Our target was a bacterial DUF1858 domain-containing protein, with this sequence: MITADIEIEDLVRQYPFSVRYLMEKGIRCIACGEPVWGSLRDAATEKGYDANQLAQFVNEMNTLAEARS

The starting nanobody, numbered sequentially along its chain like the target, was: QVQLQESGGGLVQAGESLRLSCAASGGTFSKYFMGWFRQAPGKEREFVASIDWEGDTLYAMDFVKGRFTISRDNSKNTLYLQMNSLKPEDTAVYYCAASTDILRIFSPSRPDYWGQGTQVTVSS

Predicted complex (target, then binder):
Amino acid sequence: MITADIEIEDLVRQYPFSVRYLMEKGIRCIACGEPVWGSLRDAATEKGYDANQLAQFVNEMNTLAEARS
Amino acid sequence: QVQLQESGGGLVQAGESLRLSCAASGGTFSKYFMGWFRQAPGKEREFVASIDWEGDTLYAMDFVKGRFTISRDNSKNTLYLQMNSLKPEDTAVYYCAASTDILRIFSPSRPDYWGQGTQVTVSS
């Protein structure tokens, strides 16, 4: 299960679909050399997303994870 | 311990298509994340696209989006790159790469295993 406090590298390792998700939302570009450390909350906050947007990202990714299980 | 060998490179005209193959041996292919990288003359090696164990694309760079398709066939231990609508800017040596760690398949300094490269030359 994905939470806002998941570390980016754990998110990517446990949920490979998240690479494209993070890139498309502008949260982290893993392929561009942006950091893989820090939490999802930290990364989203750094990019200017608020708590409601972060909660939406978490819910959407959990939906994607369930569809792939 | 896995060995990778690219093939399918050559000289083509702009607008044509080419399919690269990367044959893997000496390991369990289905455990690897795989990627294609390229290096144009006088430039640094750059990430092109990568794919997960099951054949789902992880990411492909915008400069090839819509033109190149990465795929794999685990029964044949082979990675592919279908290159359509080729441009002179695509001229490069193309390299196959592998790692068991997804975090290592997006940067030219990080993959565990490399092929020797295959030359693609696109003339105008």

All structures and effects on binding were predicted from computer-generated models of the interface, not measured.

Were the binder to take on F106T, in CDR3, the predicted result would be a large loss of binding. In the starting design, our first template, this phenylalanine lay against the target's V19, I30 and A31. With threonine, the nanobody could no longer be placed reliably. A short, partly polar side chain was probably unable to cover that hydrophobic patch.

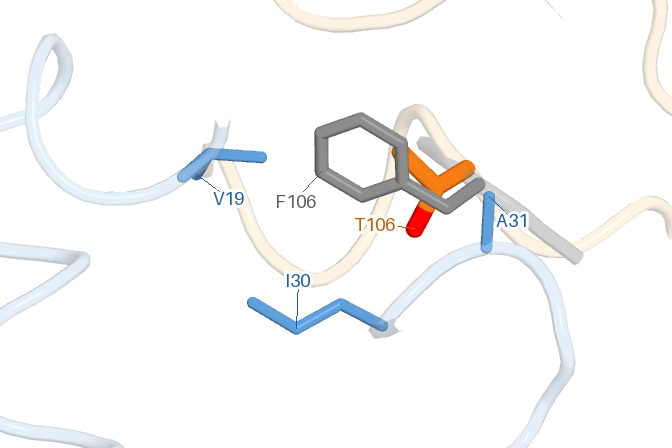
F106T beside the target's V19, I30 and A31, with the old side chain in gray, the new one in orange and target residues in blue. Each close-up shows one of several predicted models, with close polar atoms joined by dashes; only those that persist from model to model count as bonds in the text.

Following L58Q, in CDR2, the modelled complex was far less stable. The leucine had rested on P16, in a target helix, and the glutamine mutant gave no dependable pose. A proline ring offers an amide no hydrogen-bonding partner, which may explain the loss.

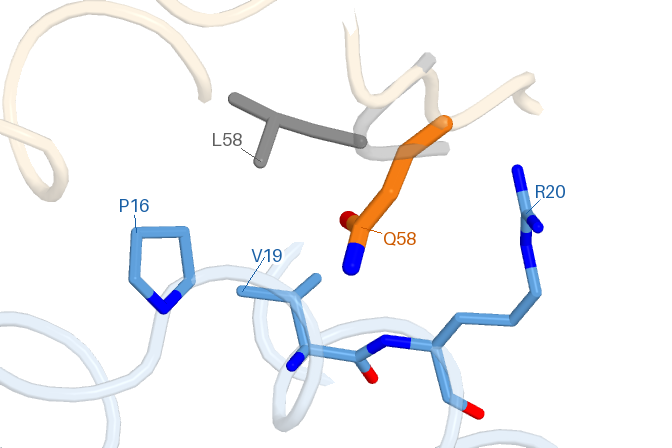
L58Q laid onto the earlier design's pose, near the target's P16, V19 and R20.

For predicted binding to the target, L58F was very harmful. Leucine's contact with P16 again gave way to an uncertain placement. Since phenylalanine is hydrophobic too, greasiness alone did not seem to be enough here; size or shape probably mattered as well.

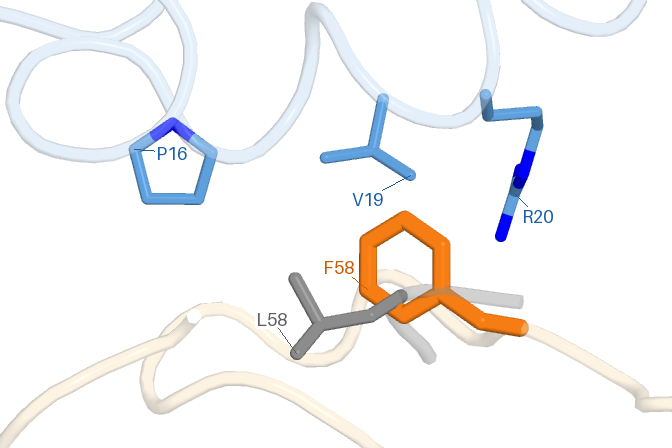
L58F with the target's P16, V19 and R20.

All told, the L58Y mutant was expected to bind the target much more weakly. It, too, yielded no trustworthy arrangement. An amide and two aromatic rings had now fared alike, suggesting that the space beside the target's P16 suited leucine's compact, branched shape. We still had the starting design as the template.

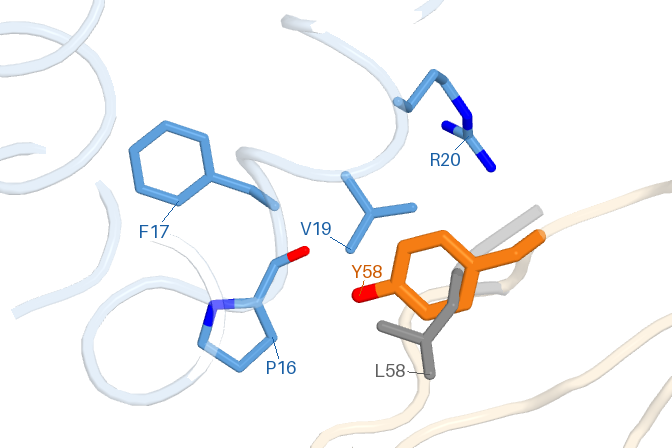
L58Y superimposed on the earlier design's pose, near the target's P16, F17, V19 and R20.

L103F, when placed in the template's CDR3, favorably shifted predicted binding. Leucine had touched the target's E9, V12, R13 and V36. Phenylalanine kept the helix contacts and traded V36 for the loop residues I30, E34 and P35, so its broad ring seemed to span helix and loop more fully. Elsewhere, the binder's R110 gained a salt bridge to the target's E34, while binder residues I102 and F106 lost touch with R13 and A31, respectively. This mutant became the template.

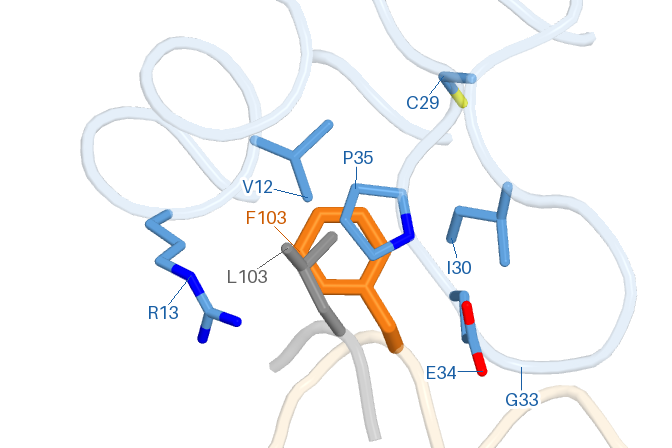
L103F among the target's V12, R13, C29, I30, G33, E34 and P35.

Were the binder to take on F103N, we would expect a large loss of binding. Asparagine hydrogen-bonded to the backbone of the target's E9 and touched E9 and V12, but gave up R13 and the loop. The pose shifted, bringing the binder's F47 onto A31 and its I102 onto R13, and the R110 bridge to the target's E34 broke. The hydrogen bond apparently could not repay the lost ring packing.

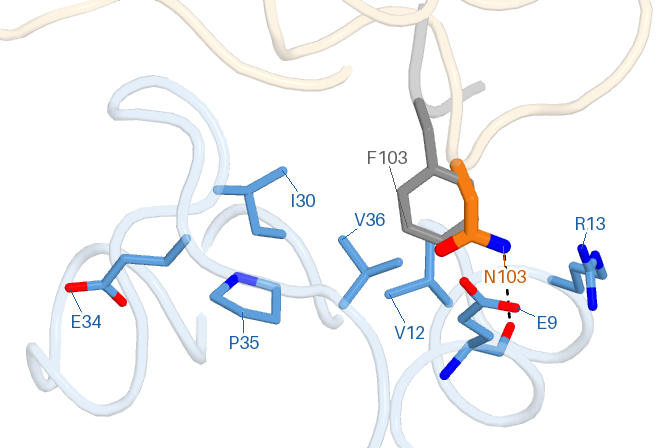
F103N with the target's E9, V12, R13, I30, E34, P35 and V36.

Following Y59W, in CDR2, the complex was predicted to be more stable. In the template, tyrosine lay along the target's helical residues R20 and M23. Tryptophan kept both and reached E24 as well. Its larger ring system plausibly covered more of the methionine and the nonpolar stems of the charged residues. We carried Y59W forward alongside L103F.

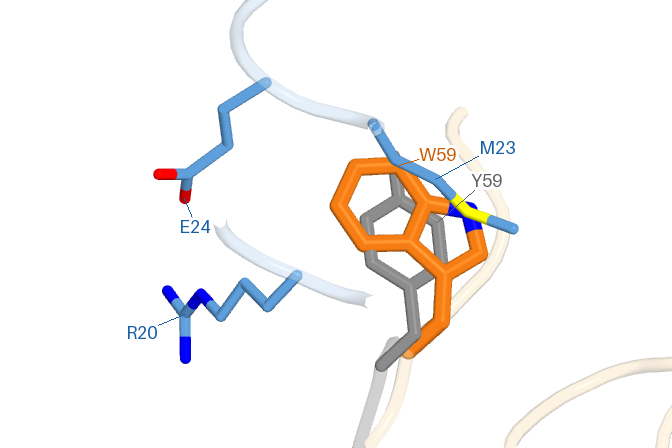
Y59W against the target's R20, M23 and E24.

For computed binding to the target, R104K was inconsequential. Arginine at this CDR3 position only grazed the target's G33, and lysine did the same. The replacement preserved the positive charge and had little contact to disturb, so the template kept its arginine.

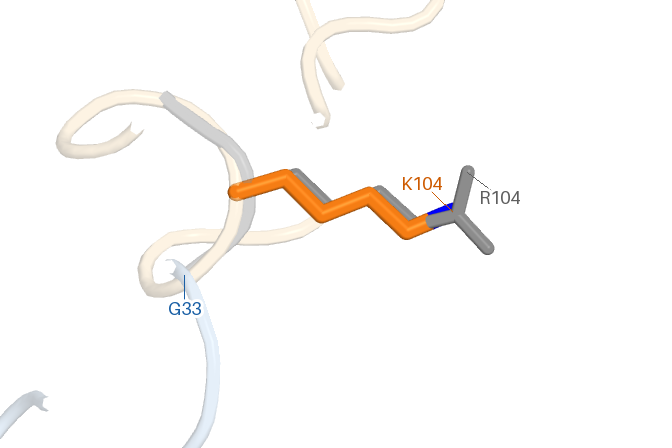
R104K near the target's G33.

All told, the F103H mutant bound the target far more weakly in the model. Histidine still touched the target's E9, V12 and R13 and hydrogen-bonded to the E9 backbone, but it let go of I30, E34 and P35. The binder's F33 and W53 picked up P16 and its L58 picked up V19, while its W59 lost E24. A smaller, more polar ring seemed a poor substitute for one that reached the loop.

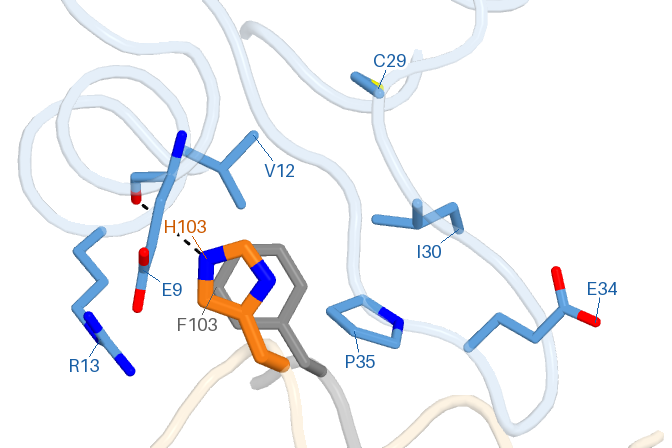
F103H among the target's E9, V12, R13, C29, I30, E34 and P35.

S107K, when placed in the template's CDR3, unfavorably shifted predicted binding. Serine and lysine both touched C32 in the target's loop, and the binder's F33 even gained a contact with P16. These contacts did not explain the decline, although a long, charged side chain may have been awkward beside that loop. Serine stayed.

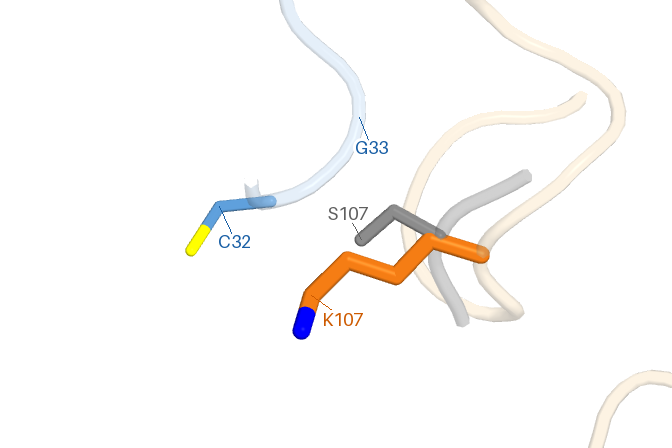
S107K beside the target's C32 and G33.

Were the binder to take on E54D, in CDR2, the computed result would be essentially no change in binding. Neither acid made lasting contact with the target. Shortening the side chain while keeping its charge presumably altered little that the target could sense, and the replacement was not retained.

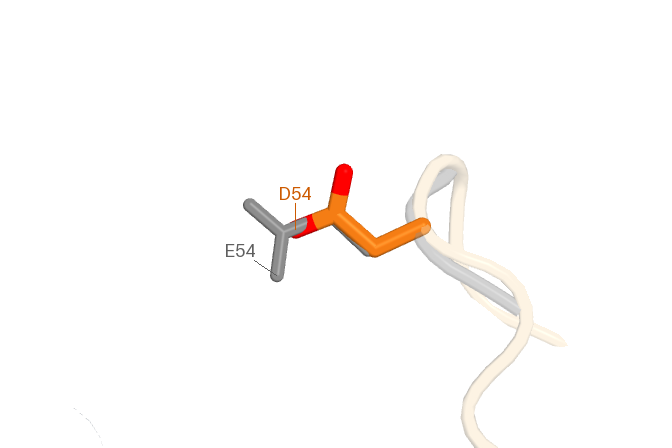
E54D, with no target residue close enough to be drawn.

Following P111V, in CDR3, the modelled complex was more stable. Neither proline nor valine touched the target consistently, and the only contact change was that the binder's S107 left the target's C32. The contacts therefore offered no explanation. Removing proline's backbone constraint might have let CDR3 settle differently, but that was conjecture. P111V joined L103F and Y59W in the template.

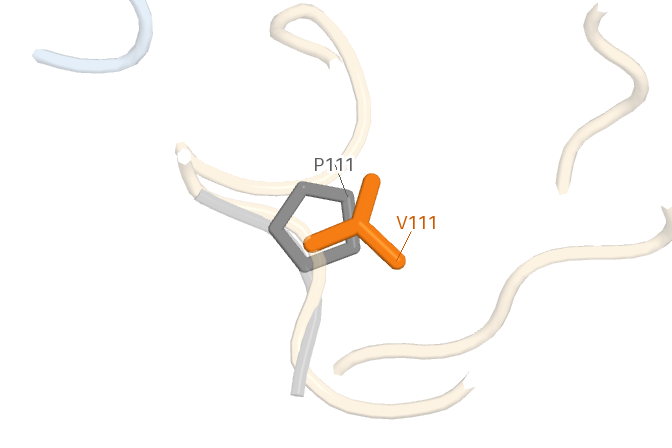
P111V, with no target residue near enough to show.

For predicted binding to the target, F103L, which restored the original leucine, was harmful. This side chain again touched the target's V36 in place of I30, E34 and P35, and the pose moved. The binder's F47 and F106 regained A31 and its I102 regained R13, but salt bridges from its D56 to R68 and its R110 to E34 disappeared. Phenylalanine's advantage thus held in the newer template.

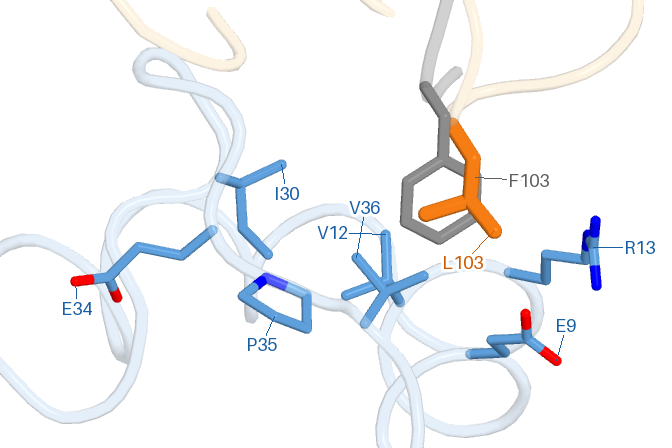
F103L with the target's E9, V12, R13, I30, E34, P35 and V36.

All told, the D52E mutant was predicted to bind the target about as well as the template. This CDR2 aspartate had only brushed the target's P16, and glutamate made no persistent contact. Such a marginal touch seemed to contribute little, and we kept aspartate.

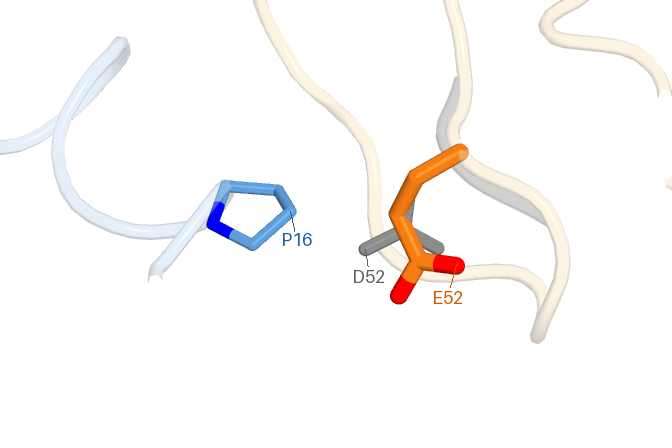
D52E near the target's P16.

K31D, when placed in the template's CDR1, left computed binding about where it was. Neither residue engaged the target steadily, which probably explained why a charge reversal was tolerated. The salt bridge from the binder's D56 to the target's R68 vanished without evident cost, hinting that it was dispensable. The template was unchanged.

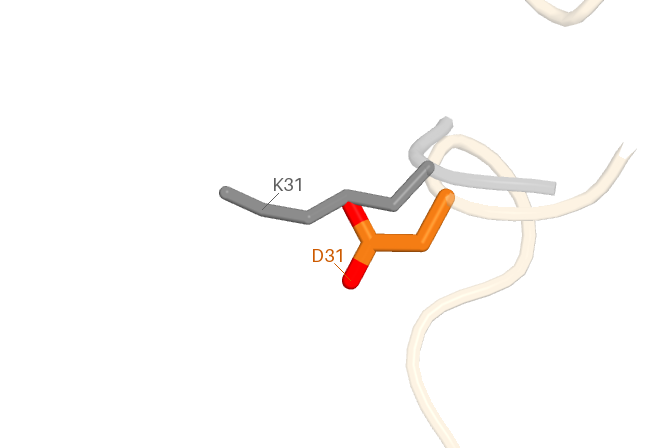
K31D, with no target residue within drawing range.

Were the binder to take on F106A, the predicted result would be a severe loss of binding. The template's phenylalanine sat on the target's V19 and I30, joining a helix to the loop, whereas alanine held no steady contact. Alanine is nonpolar, so this pointed to a need for bulk and reach as well as hydrophobicity.

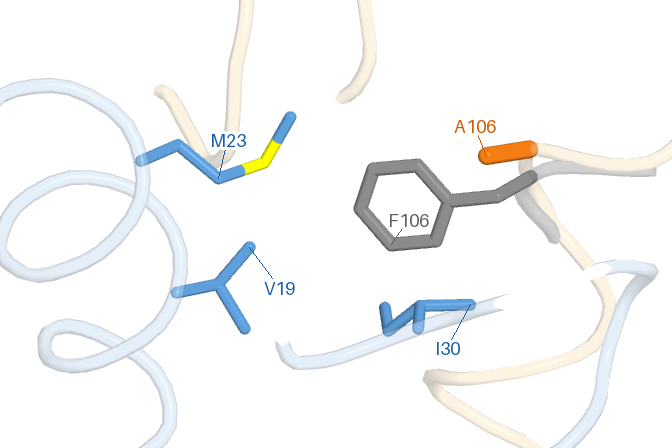
F106A with the target's V19, M23 and I30.

Following F103N, now in a template carrying Y59W and P111V, the predicted complex was again far less stable. Asparagine made its hydrogen bond to the target's E9 backbone but packed against E9 alone. The pose shifted and the binder's R110 lost its bridge to E34, while its F47 and F106 met A31 and its I102 met R13. The improvements elsewhere evidently could not make up for the missing ring.

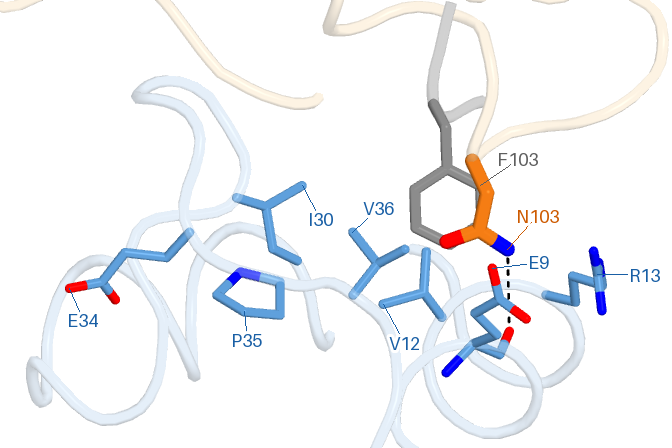
F103N in the updated template, with the target's E9, V12, R13, I30, E34, P35 and V36.

For modelled binding to the target, F106T was very harmful in this template as well. Where phenylalanine had covered the target's V19 and I30, threonine merely skimmed I30. Like alanine, it appeared too short to fill the site, and phenylalanine stayed.

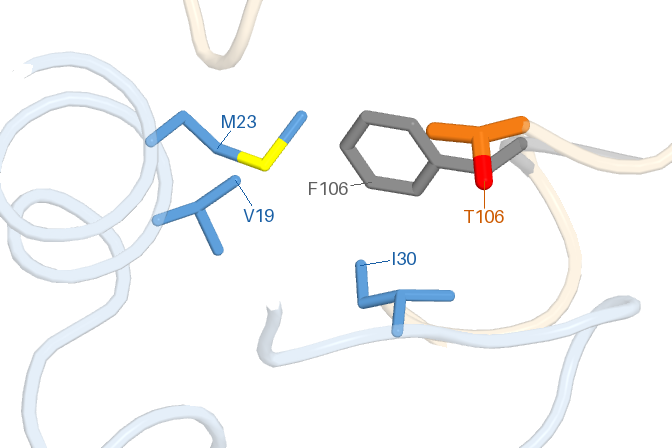
F106T in the updated template, with the target's V19, M23 and I30.

The best design overall therefore carried Y59W, L103F and P111V. It was predicted to bind far better than the starting nanobody, with a confidently modelled interface, and its sequence was: QVQLQESGGGLVQAGESLRLSCAASGGTFSKYFMGWFRQAPGKEREFVASIDWEGDTLWAMDFVKGRFTISRDNSKNTLYLQMNSLKPEDTAVYYCAASTDIFRIFSPSRVDYWGQGTQVTVSS

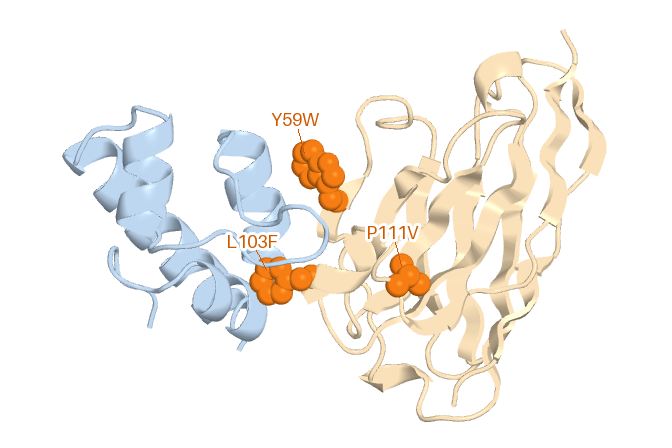
The whole final complex, with the target in pale blue, the binder in pale orange and the side chains that differ from the start as orange spheres.

So what did this target want from a binder? The predictions favored large, nonpolar rings in CDR3, spanning its helices and the neighboring loop. The binder's F103 reached from E9, V12 and R13 across to I30, E34 and P35, and its F106 covered V19 and I30. In CDR2, they favored leucine at 58 against the target's P16, and tryptophan at 59 along R20, M23 and E24. Valine was preferred to proline at binder position 111, for reasons the contacts did not reveal.

Around that core, the binder's I102 packed against V12 and P16, its T57 made a backbone hydrogen bond to R20, and its D101, R110 and D56 formed salt bridges with the target's R13, E34 and R68, respectively. None of those binder residues was replaced, so their individual worth remained uncertain.

The predictions argued against smaller or more polar side chains at binder positions 103 and 106, even when a hydrogen bond was gained, against glutamine, phenylalanine or tyrosine at 58, and against lysine at 107. The replacements tried at 31, 52, 54 and 104, which had little or no contact with the target, made no appreciable predicted difference.